Researcher: The target is a glutathione transferase from flowering plants, an enzyme family known for attaching glutathione to other molecules. The site on it is a chemical mixture: a greasy groove lined with leucine, isoleucine and alanine, bordered by arginines, histidines and exposed aromatic rings. A binder has to fill the groove without leaving the charged border unsatisfied. Ours is a 65-residue minibinder, two helices joined by a short loop.
Target sequence: MANSGEEKLKLYSYWRSSCAHRVRIALALKGLDYEYIPVNLLKGDQFDSDFKKINPMGTVPALVDGDVVINDSFAIIMYLDEKYPEPPLLPRDLHKRAVNYQAMSIVLSGIQPHQNLAVIRYIEEKINVEEKTAWVNNAITKGFTALEKLLVNCAGKHATGDEIYLADLFLAPQIHGAINRFQINMVLFLL
Starting binder: MKKKIGFLSLIKGLNLIFIRFYEETLKKFKDAGESEETIEEYEEELEDFKEFFRELRAVYRRFRR

Backbone model:
């Protein structure tokens, strides 16, 4: 039972979305109860007029906290971390904080735009499936190469040591998706 | 070679995150009325990830020798 004394959080989410997954991990880490509201992106639920009223961009995740509506997984996570600071999703150490932001940035700007559903469908429809696959594989490989170099000297049990932080929230769904949805051979990054 | 091993530890840690919250996530999907097909797909992806992780650990152990 969520007994926060406030309205229950609502999360509009698609189960296969890595962006939505990041927010689910954050909510779980903070022990926050919420109403899960599925938005099936493959069925076009994001174009429903009622959903567009909540998020005009038609994207998931979208968090509703009473009268507050927040779109974008990074914005949502930082909102949650400030409103519910324990456990923290960023370390106090200045260097480790910067590395967490760098890891997040590689995922958000270096990988995610190139594997976005709208982008990869466009490439497949206008060129072919082979070019779509090459495009996605190149982006994922370059991004993971950069992540490996960034994290090599600070990784422990988790991305930047022994605690779960922002970098982990962005990496976990990205790695899971790379393996299960794009069949990237992650062993290549071990050798 | 040590640099590549560091990334393997990261993958190990991320697998633990998925397992740690698996049942809570499954409950949320069921309570929200996700289809049986979606539930089965989610469970299958998680099992595939666990299997990949076990294979990766086996490679890591041989590599250290």
């Amino acid at each position: 039972m969520a007994n926060s004394g406030e309205e229950k959080l609502k999360l509009y989410s698609y189960w296969r979305s890595s962006c939505a997954h990041r927010v689910r991990i954050a909510l779980a880490l903070k022990g926050l109860d919420y109403e899960y509201i599925p938005v099936n992106l493959l069925k076009g639920d994001q174009f429903d007029s009622d959903f567009k009223k909540i998020n005009p961009m038609g994207t998931v995740p979208a968090l509703v906290d009473g009268d507050v509506v927040i779109n974008d997984s990074f914005a949502i996570i930082m909102y949650l971390d400030e409103k519910y600071p324990e456990p923290p999703l960023l370390p106090r150490d200045l260097h480790k904080r910067a590395v967490n932001y760098q890891a997040m940035s590689i995922v958000l700007s270096g990988i995610q735009p190139h594997q976005n559903l709208a982008v990869i469908r466009y490439i497949e429809e206008k060129i072919n499936v082979e070019e779509k696959t090459a495009w996605v594989n190149n982006a994922i490989t370059k991004g993971f190469t950069a992540l490996e170099k960034l994290l090599v000297n600070c990784a422990g049990k988790h991305a930047t040591g022994d605690e779960i932080y922002l970098a982990d929230l962005f990496l976990a769904p990205q790695i899971h998706g790379a393996i299960n949805r794009f069949q990237i051979n992650m062993v290549l990054f071990l050798l | 070679m040590k640099k590549k091993i560091g990334f393997l530890s990261l993958i190990k840690g991320l697998n633990l995150i998925f397992i740690r919250f698996y049942e809570e996530t499954l409950k949320k999907f069921k309570d929200a009325g996700e289809s049986e097909e979606t539930i089965e797909e989610y469970e299958e992806e998680l099992e595939d990830f666990k299997e990949f992780f076990r294979e990766l650990r086996a490679v890591y152990r041989r590599f250290r020798r």

Modeller: One caution applies throughout: the structures and the verdicts on binding are all computed, and no experiment stands behind them.

Researcher: The first round has a single substitution, F49E, on the binder's second helix. What does Phe49 do there?

Modeller: It rests against the target's His176 and Ile179. With Glu49 the binder is less likely to bind, by the model, so the starting design stays the working design. Glu49 hydrogen-bonds to His176 but gives up Ile179, and the neighbouring binder residue Glu45 loses its salt bridge with the target's Arg181. That lost bridge is a plausible cost.

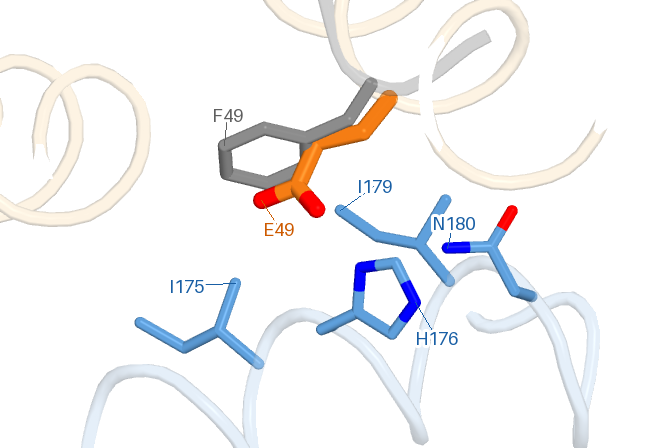
Close-up of F49E, with the old side chain in gray, the new one in orange and the target's Ile175, His176, Ile179 and Asn180 in blue. Each close-up shows one of several predicted models, with close polar atoms joined by dashes; the text follows the consensus of the predictions, so the two can differ.

Researcher: Next come E24H and F29I together, both on the first helix. Glu24 only skims the target's Ala28, while Phe29 lies against Trp15, Arg24 and Tyr36. Does the pair help?

Modeller: It scores level with the working design, which is kept. His24 settles on Ala28 and hydrogen-bonds to the target's Tyr34, but Ile29 keeps only Tyr36, and the Glu45 bridge to Arg181 goes again. Gains and losses may simply cancel.

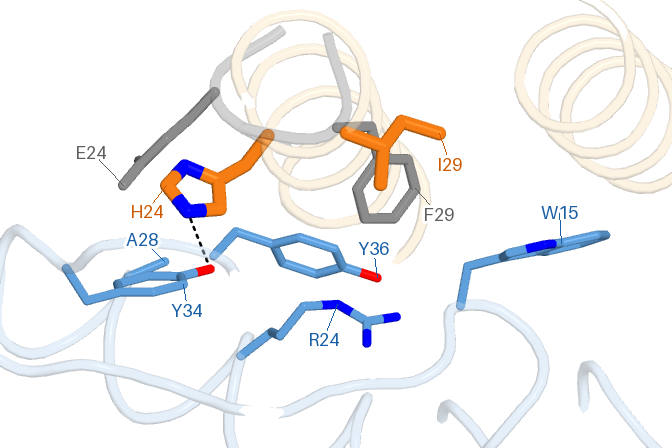
Close-up of F29I and E24H beside the target's Trp15, Arg24, Ala28, Tyr34 and Tyr36.

Researcher: Then A32G, near the end of the first helix. Ala32 touches the target's Tyr36 and Pro38. What happens when its methyl group goes?

Modeller: The substitution is predicted to boost binding, and Gly32 joins the working design. Yet glycine only grazes Tyr36 and Pro38, so added contact can't be the reason. Perhaps the smaller residue relieves crowding there.

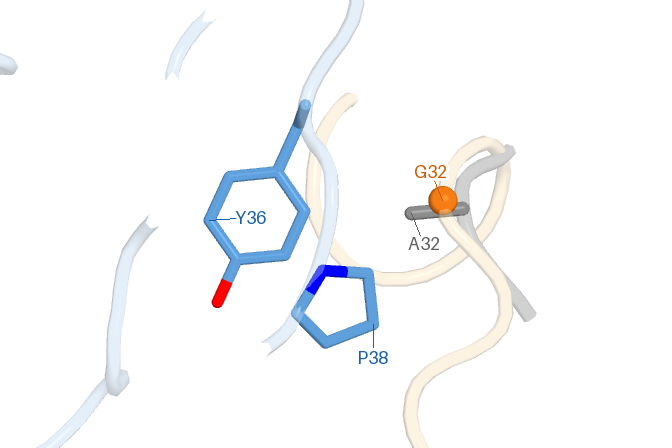
Close-up of A32G beside the target's Tyr36 and Pro38.

Researcher: With Gly32 in place, the next round combines S9Y, F29M and D48N. Where do the old residues sit?

Modeller: Ser9, on the first helix, brushes Gly156 and Lys157 of the target. Phe29 covers Trp15, Arg24 and Tyr36, and Asp48, on the second helix, comes near Asn180. The trio leaves predicted binding about where it was, and none of it is carried forward. Tyr9 reaches no further than serine did, Met29 keeps Trp15 and Tyr36 but not Arg24, and Asn48 gains a hydrogen bond to Asn180. That bond may be offset by the thinner contact at position 29.

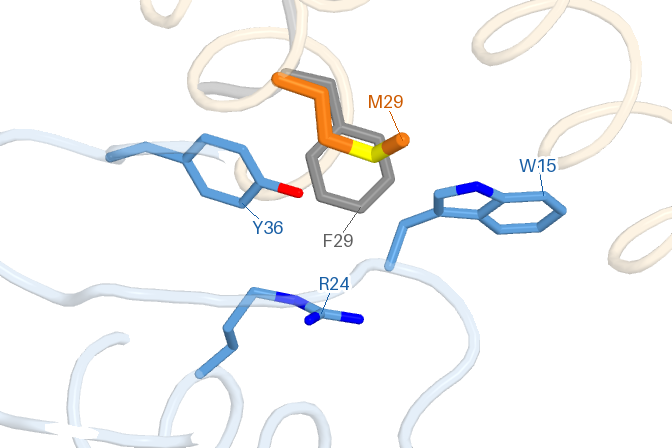
Close-up of F29M beside the target's Trp15, Arg24 and Tyr36.

Researcher: F29M returns in the next round, now with K27R and F49E. Lys27 has no lasting contact with the target, and the two phenylalanines sit as before. Does glutamate fare differently at 49 in this company?

Modeller: No, this version scores below the working design, which stands. Glu49 now hydrogen-bonds to both His176 and Asn180, Met29 keeps Trp15 and Tyr36, and Arg27 still touches nothing steadily. Glu45 isn't seen to lose its bridge to Arg181 this time, so that loss can't be the whole story of Glu49. The contacts don't supply the rest.

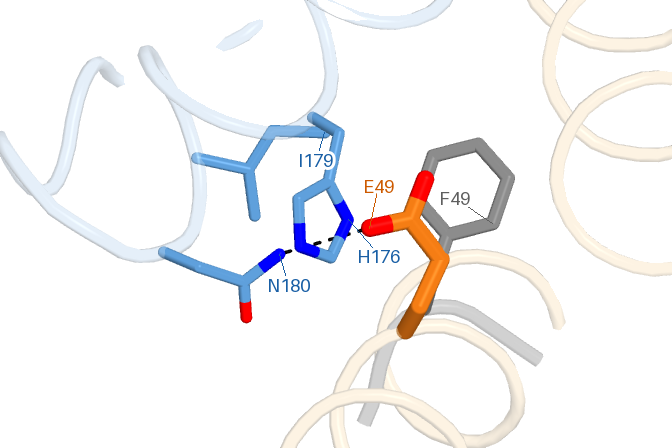
Close-up of F49E beside the target's His176, Ile179 and Asn180.

Researcher: Now L8N, L14I and Y42L. Leu8 meets the target's Leu190, Leu14 fills a pocket of Leu171, Ala172 and Ile175, and Tyr42, on the second helix, lies on Trp15. How does the trio do?

Modeller: By the model it is much less likely to bind, and the working design is unchanged. Oddly, all three new residues touch the same target residues as the old ones. What changes is character: Asn8 sets a polar group against greasy Leu190, and Leu42 has no aromatic ring to offer Trp15. Either could hurt, but the round doesn't separate them.

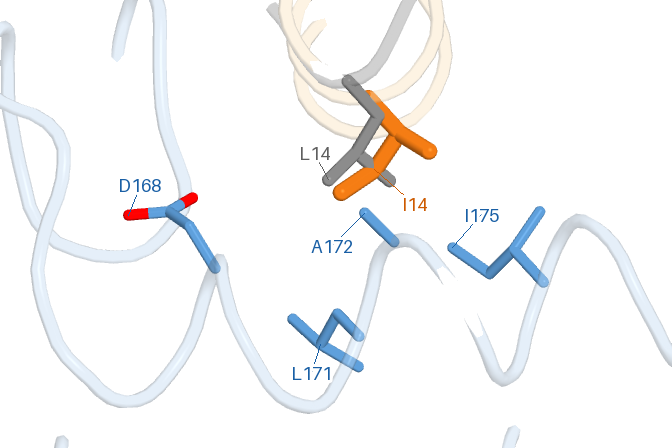
Close-up of L14I beside the target's Asp168, Leu171, Ala172 and Ile175.

Researcher: Trp15 also meets Thr38, at the start of the second helix. What does T38V do?

Modeller: Almost nothing: predicted binding holds steady, and threonine stays. Val38 keeps the contact with Trp15, and the binder's Glu41 picks up a salt bridge with the target's Arg16. Threonine and valine are nearly the same size, which may be why the swap matters so little.

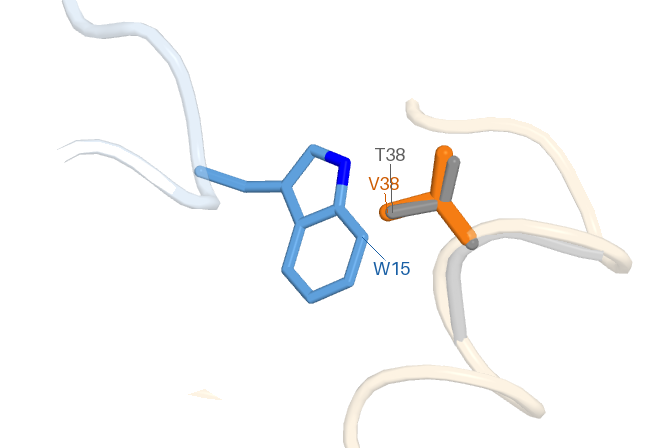
Close-up of T38V beside the target's Trp15.

Researcher: The next round brings K2S, Y42Q and L56E. Lys2 has no steady contact, Tyr42 covers Trp15, and Leu56 sits on Leu190. What is the verdict?

Modeller: This trio is predicted to diminish binding severely, so the working design carries on as it was. Gln42 still meets Trp15, but Glu56 loses Leu190 and just reaches Met186, which the binder's Phe52 also lets go. A charged side chain in a greasy patch is a likely cost. Tyr42 is replaced in both of the steep drops so far, which makes it a suspect, though never on its own.

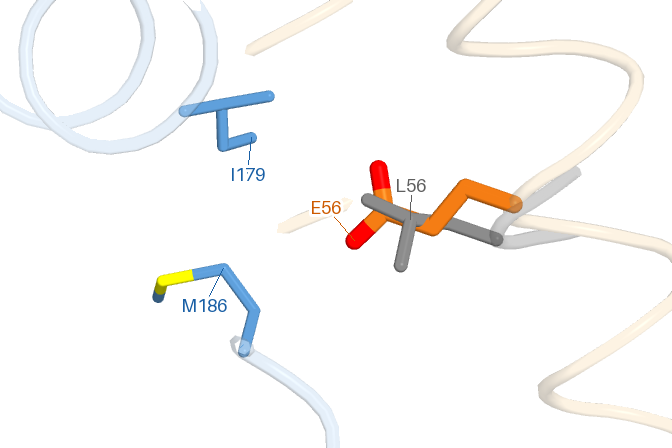
Close-up of L56E beside the target's Ile179 and Met186, with the old binder laid onto the new pose.

Researcher: S9Y and D48N come back, this time with F49D. Phe49 still rests on His176 and Ile179. Is aspartate any different from glutamate?

Modeller: This combination scores above the working design, and all three substitutions are carried forward. Asp49 hydrogen-bonds to His176 and Asn180, Asn48 hydrogen-bonds to Asn180, and Glu41 bridges to Arg16. Tyr9 makes no steady contact. Since S9Y and D48N brought no gain alongside F29M, suspicion falls on Asp49, without proof. It carries the same charge as Glu49 on a shorter side chain, so length may matter here.

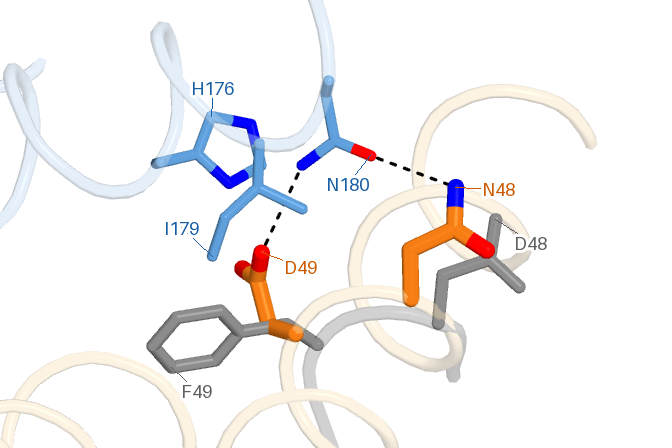
Close-up of F49D and D48N beside the target's His176, Ile179 and Asn180.

Researcher: I5L is next, near the start of the first helix, where Ile5 only skims the target's Glu148. Does leucine reach more?

Modeller: A little, but predicted binding stays flat and isoleucine remains. Leu5 adds only passing contact with Leu190 and Leu191. The two side chains are equally greasy and equal in size, so a small effect is no surprise.

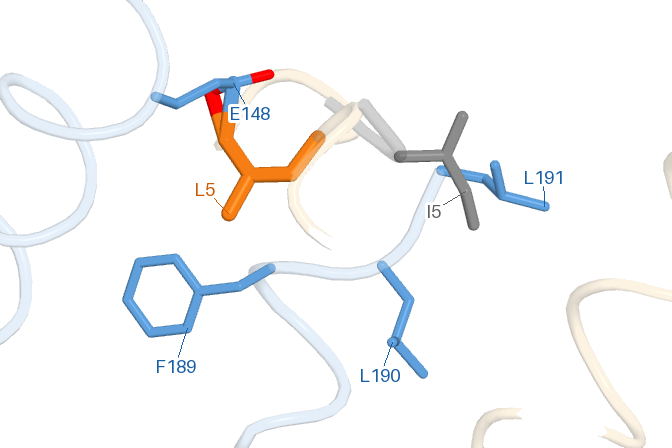
Close-up of I5L beside the target's Glu148, Phe189, Leu190 and Leu191.

Researcher: Now G6K with F18V, both on the first helix. Gly6 passes near Glu148, and Phe18 touches His21, Ala172 and His176. Isn't a smaller residue at 18 a risk?

Modeller: By the model, the pair is more likely to bind, and both substitutions enter the working design. Val18 keeps Ala172 and His176 but releases His21, while Lys6 lies close to Val152. Nearby, the binder's Ile17 gains Ala172 and Ile11 gains Phe144. The slimmer valine may let the helix settle more closely, though the round can't divide the credit with Lys6.

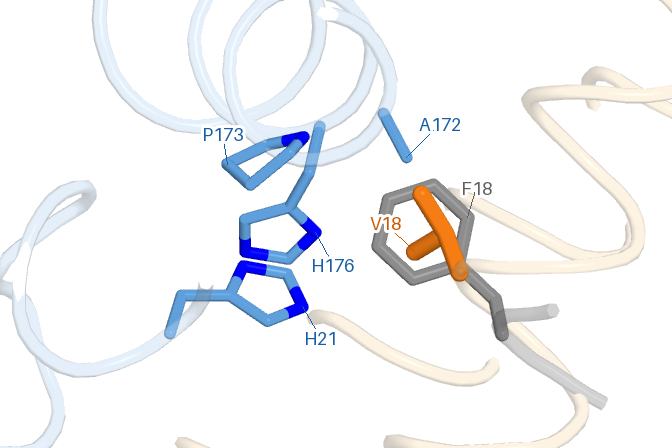
Close-up of F18V beside the target's His21, Ala172, Pro173 and His176.

Researcher: F29M now comes by itself. Phe29 currently touches Trp15 and Tyr36. Does the altered background matter?

Modeller: It seems to, because this time methionine is predicted to boost binding, and Met29 is kept. It touches the same two residues as phenylalanine. Around it, Val18 regains His21 and Lys28 regains Tyr36. Methionine's flexible chain may adapt better to these new surroundings, but the contacts alone don't settle it.

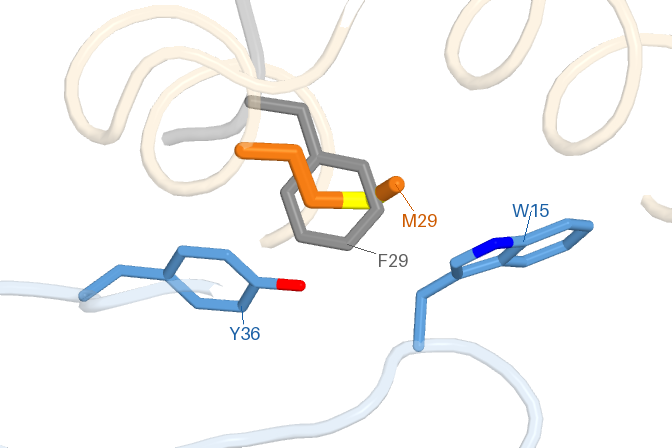
Close-up of F29M beside the target's Trp15 and Tyr36.

Researcher: T25Q follows, where Thr25 rests on the target's Arg24. Does a longer polar side chain improve on that?

Modeller: Predicted binding barely moves, and threonine stays. Gln25 keeps the contact and adds a hydrogen bond to Arg24. Water can satisfy such polar groups too, so the extra bond may be worth little.

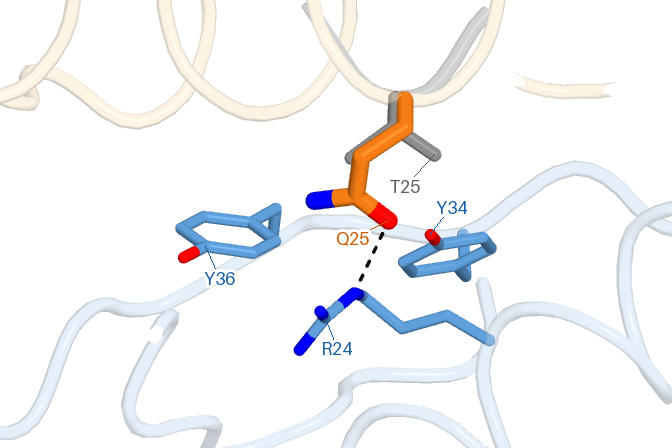
Close-up of T25Q beside the target's Arg24, Tyr34 and Tyr36.

Researcher: T38V comes up again, on a working design that has changed since. Thr38 still touches Trp15. Is the answer the same?

Modeller: It is: no real change, and threonine remains. Val38 holds Trp15 just as before, and the binder's Val59 gains Leu191. The close match in size fits this result as well.

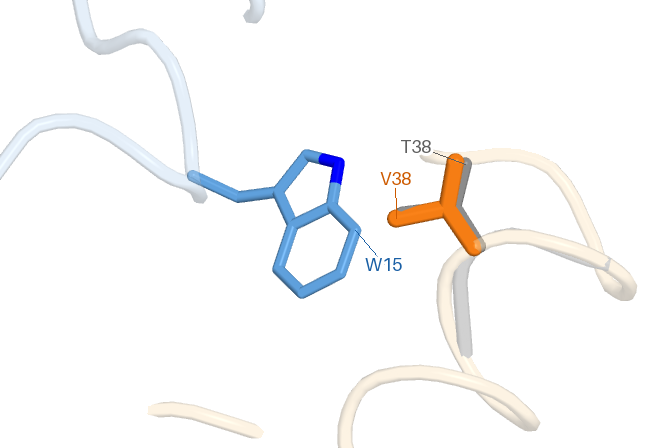
Close-up of T38V beside the target's Trp15.

Researcher: Then F7M, N15L and E23P, all on the first helix. Phe7 spans Phe144, Leu147, Glu148 and Leu190, Asn15 skims Ile175 and Ile179, and Glu23 touches nothing steadily. What comes of it?

Modeller: The trio scores on a par with the working design and isn't adopted. Met7 keeps only Glu148, whereas Leu15 now sits firmly on Ile179. One greasy contact may make up for the others. Pro23 still has no steady contact.

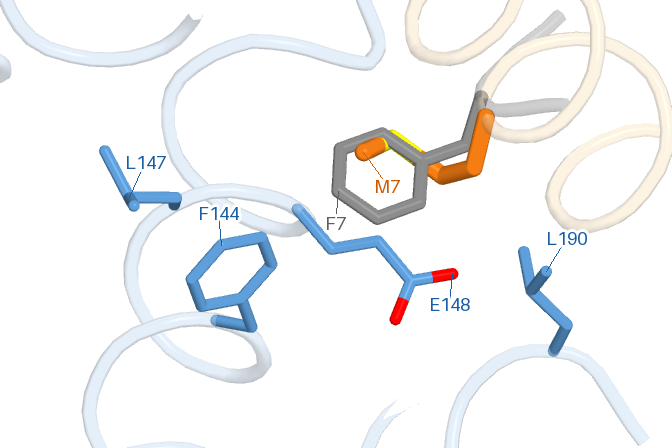
Close-up of F7M beside the target's Phe144, Leu147, Glu148 and Leu190.

Researcher: So which design stands as the overall best?

Modeller: The one completed by F29M. It carries G6K, S9Y, F18V, F29M, A32G, D48N and F49D, and by the model it is far more likely to bind than the starting design.
Final binder: MKKKIKFLYLIKGLNLIVIRFYEETLKKMKDGGESEETIEEYEEELENDKEFFRELRAVYRRFRR

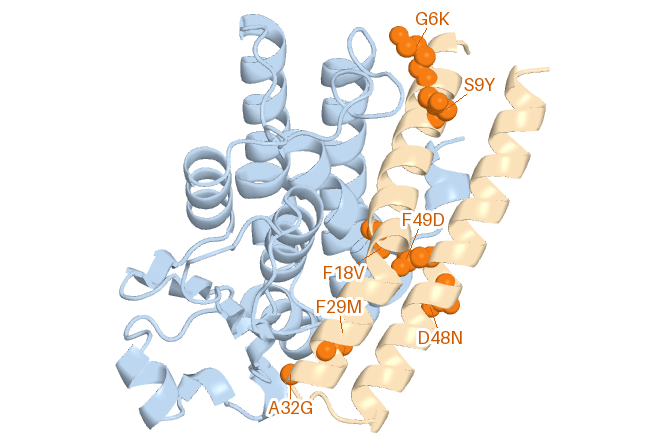
The whole final complex, with the target in pale blue, the binder in pale orange and the side chains that differ from the start as orange spheres.

Researcher: What does this target want from a binder, then?

Modeller: The predictions favor a greasy first helix. Leu10, Leu14, Ile17 and Phe21 fill the groove, and position 18 seems to suit a slim valine, though that gain came together with Lys6. Around Trp15 and Tyr36, methionine at 29 pays off only in the later background, and glycine at 32 helps by itself. Tyr42 is best left aromatic, since both versions without it fall sharply, albeit with other changes present.

The charged border wants matching partners: Lys28 for Asp33, and Glu41 and Glu45 for Arg16 and Arg181. Beside His176 and Asn180, aspartate at 49 looks favorable in combination, while glutamate fails in both of its rounds. Polar or charged residues facing Leu190, at 8 or 56, are best avoided, though neither was tested alone. Positions 5, 25 and 38 tolerate similar residues, so they offer little to gain.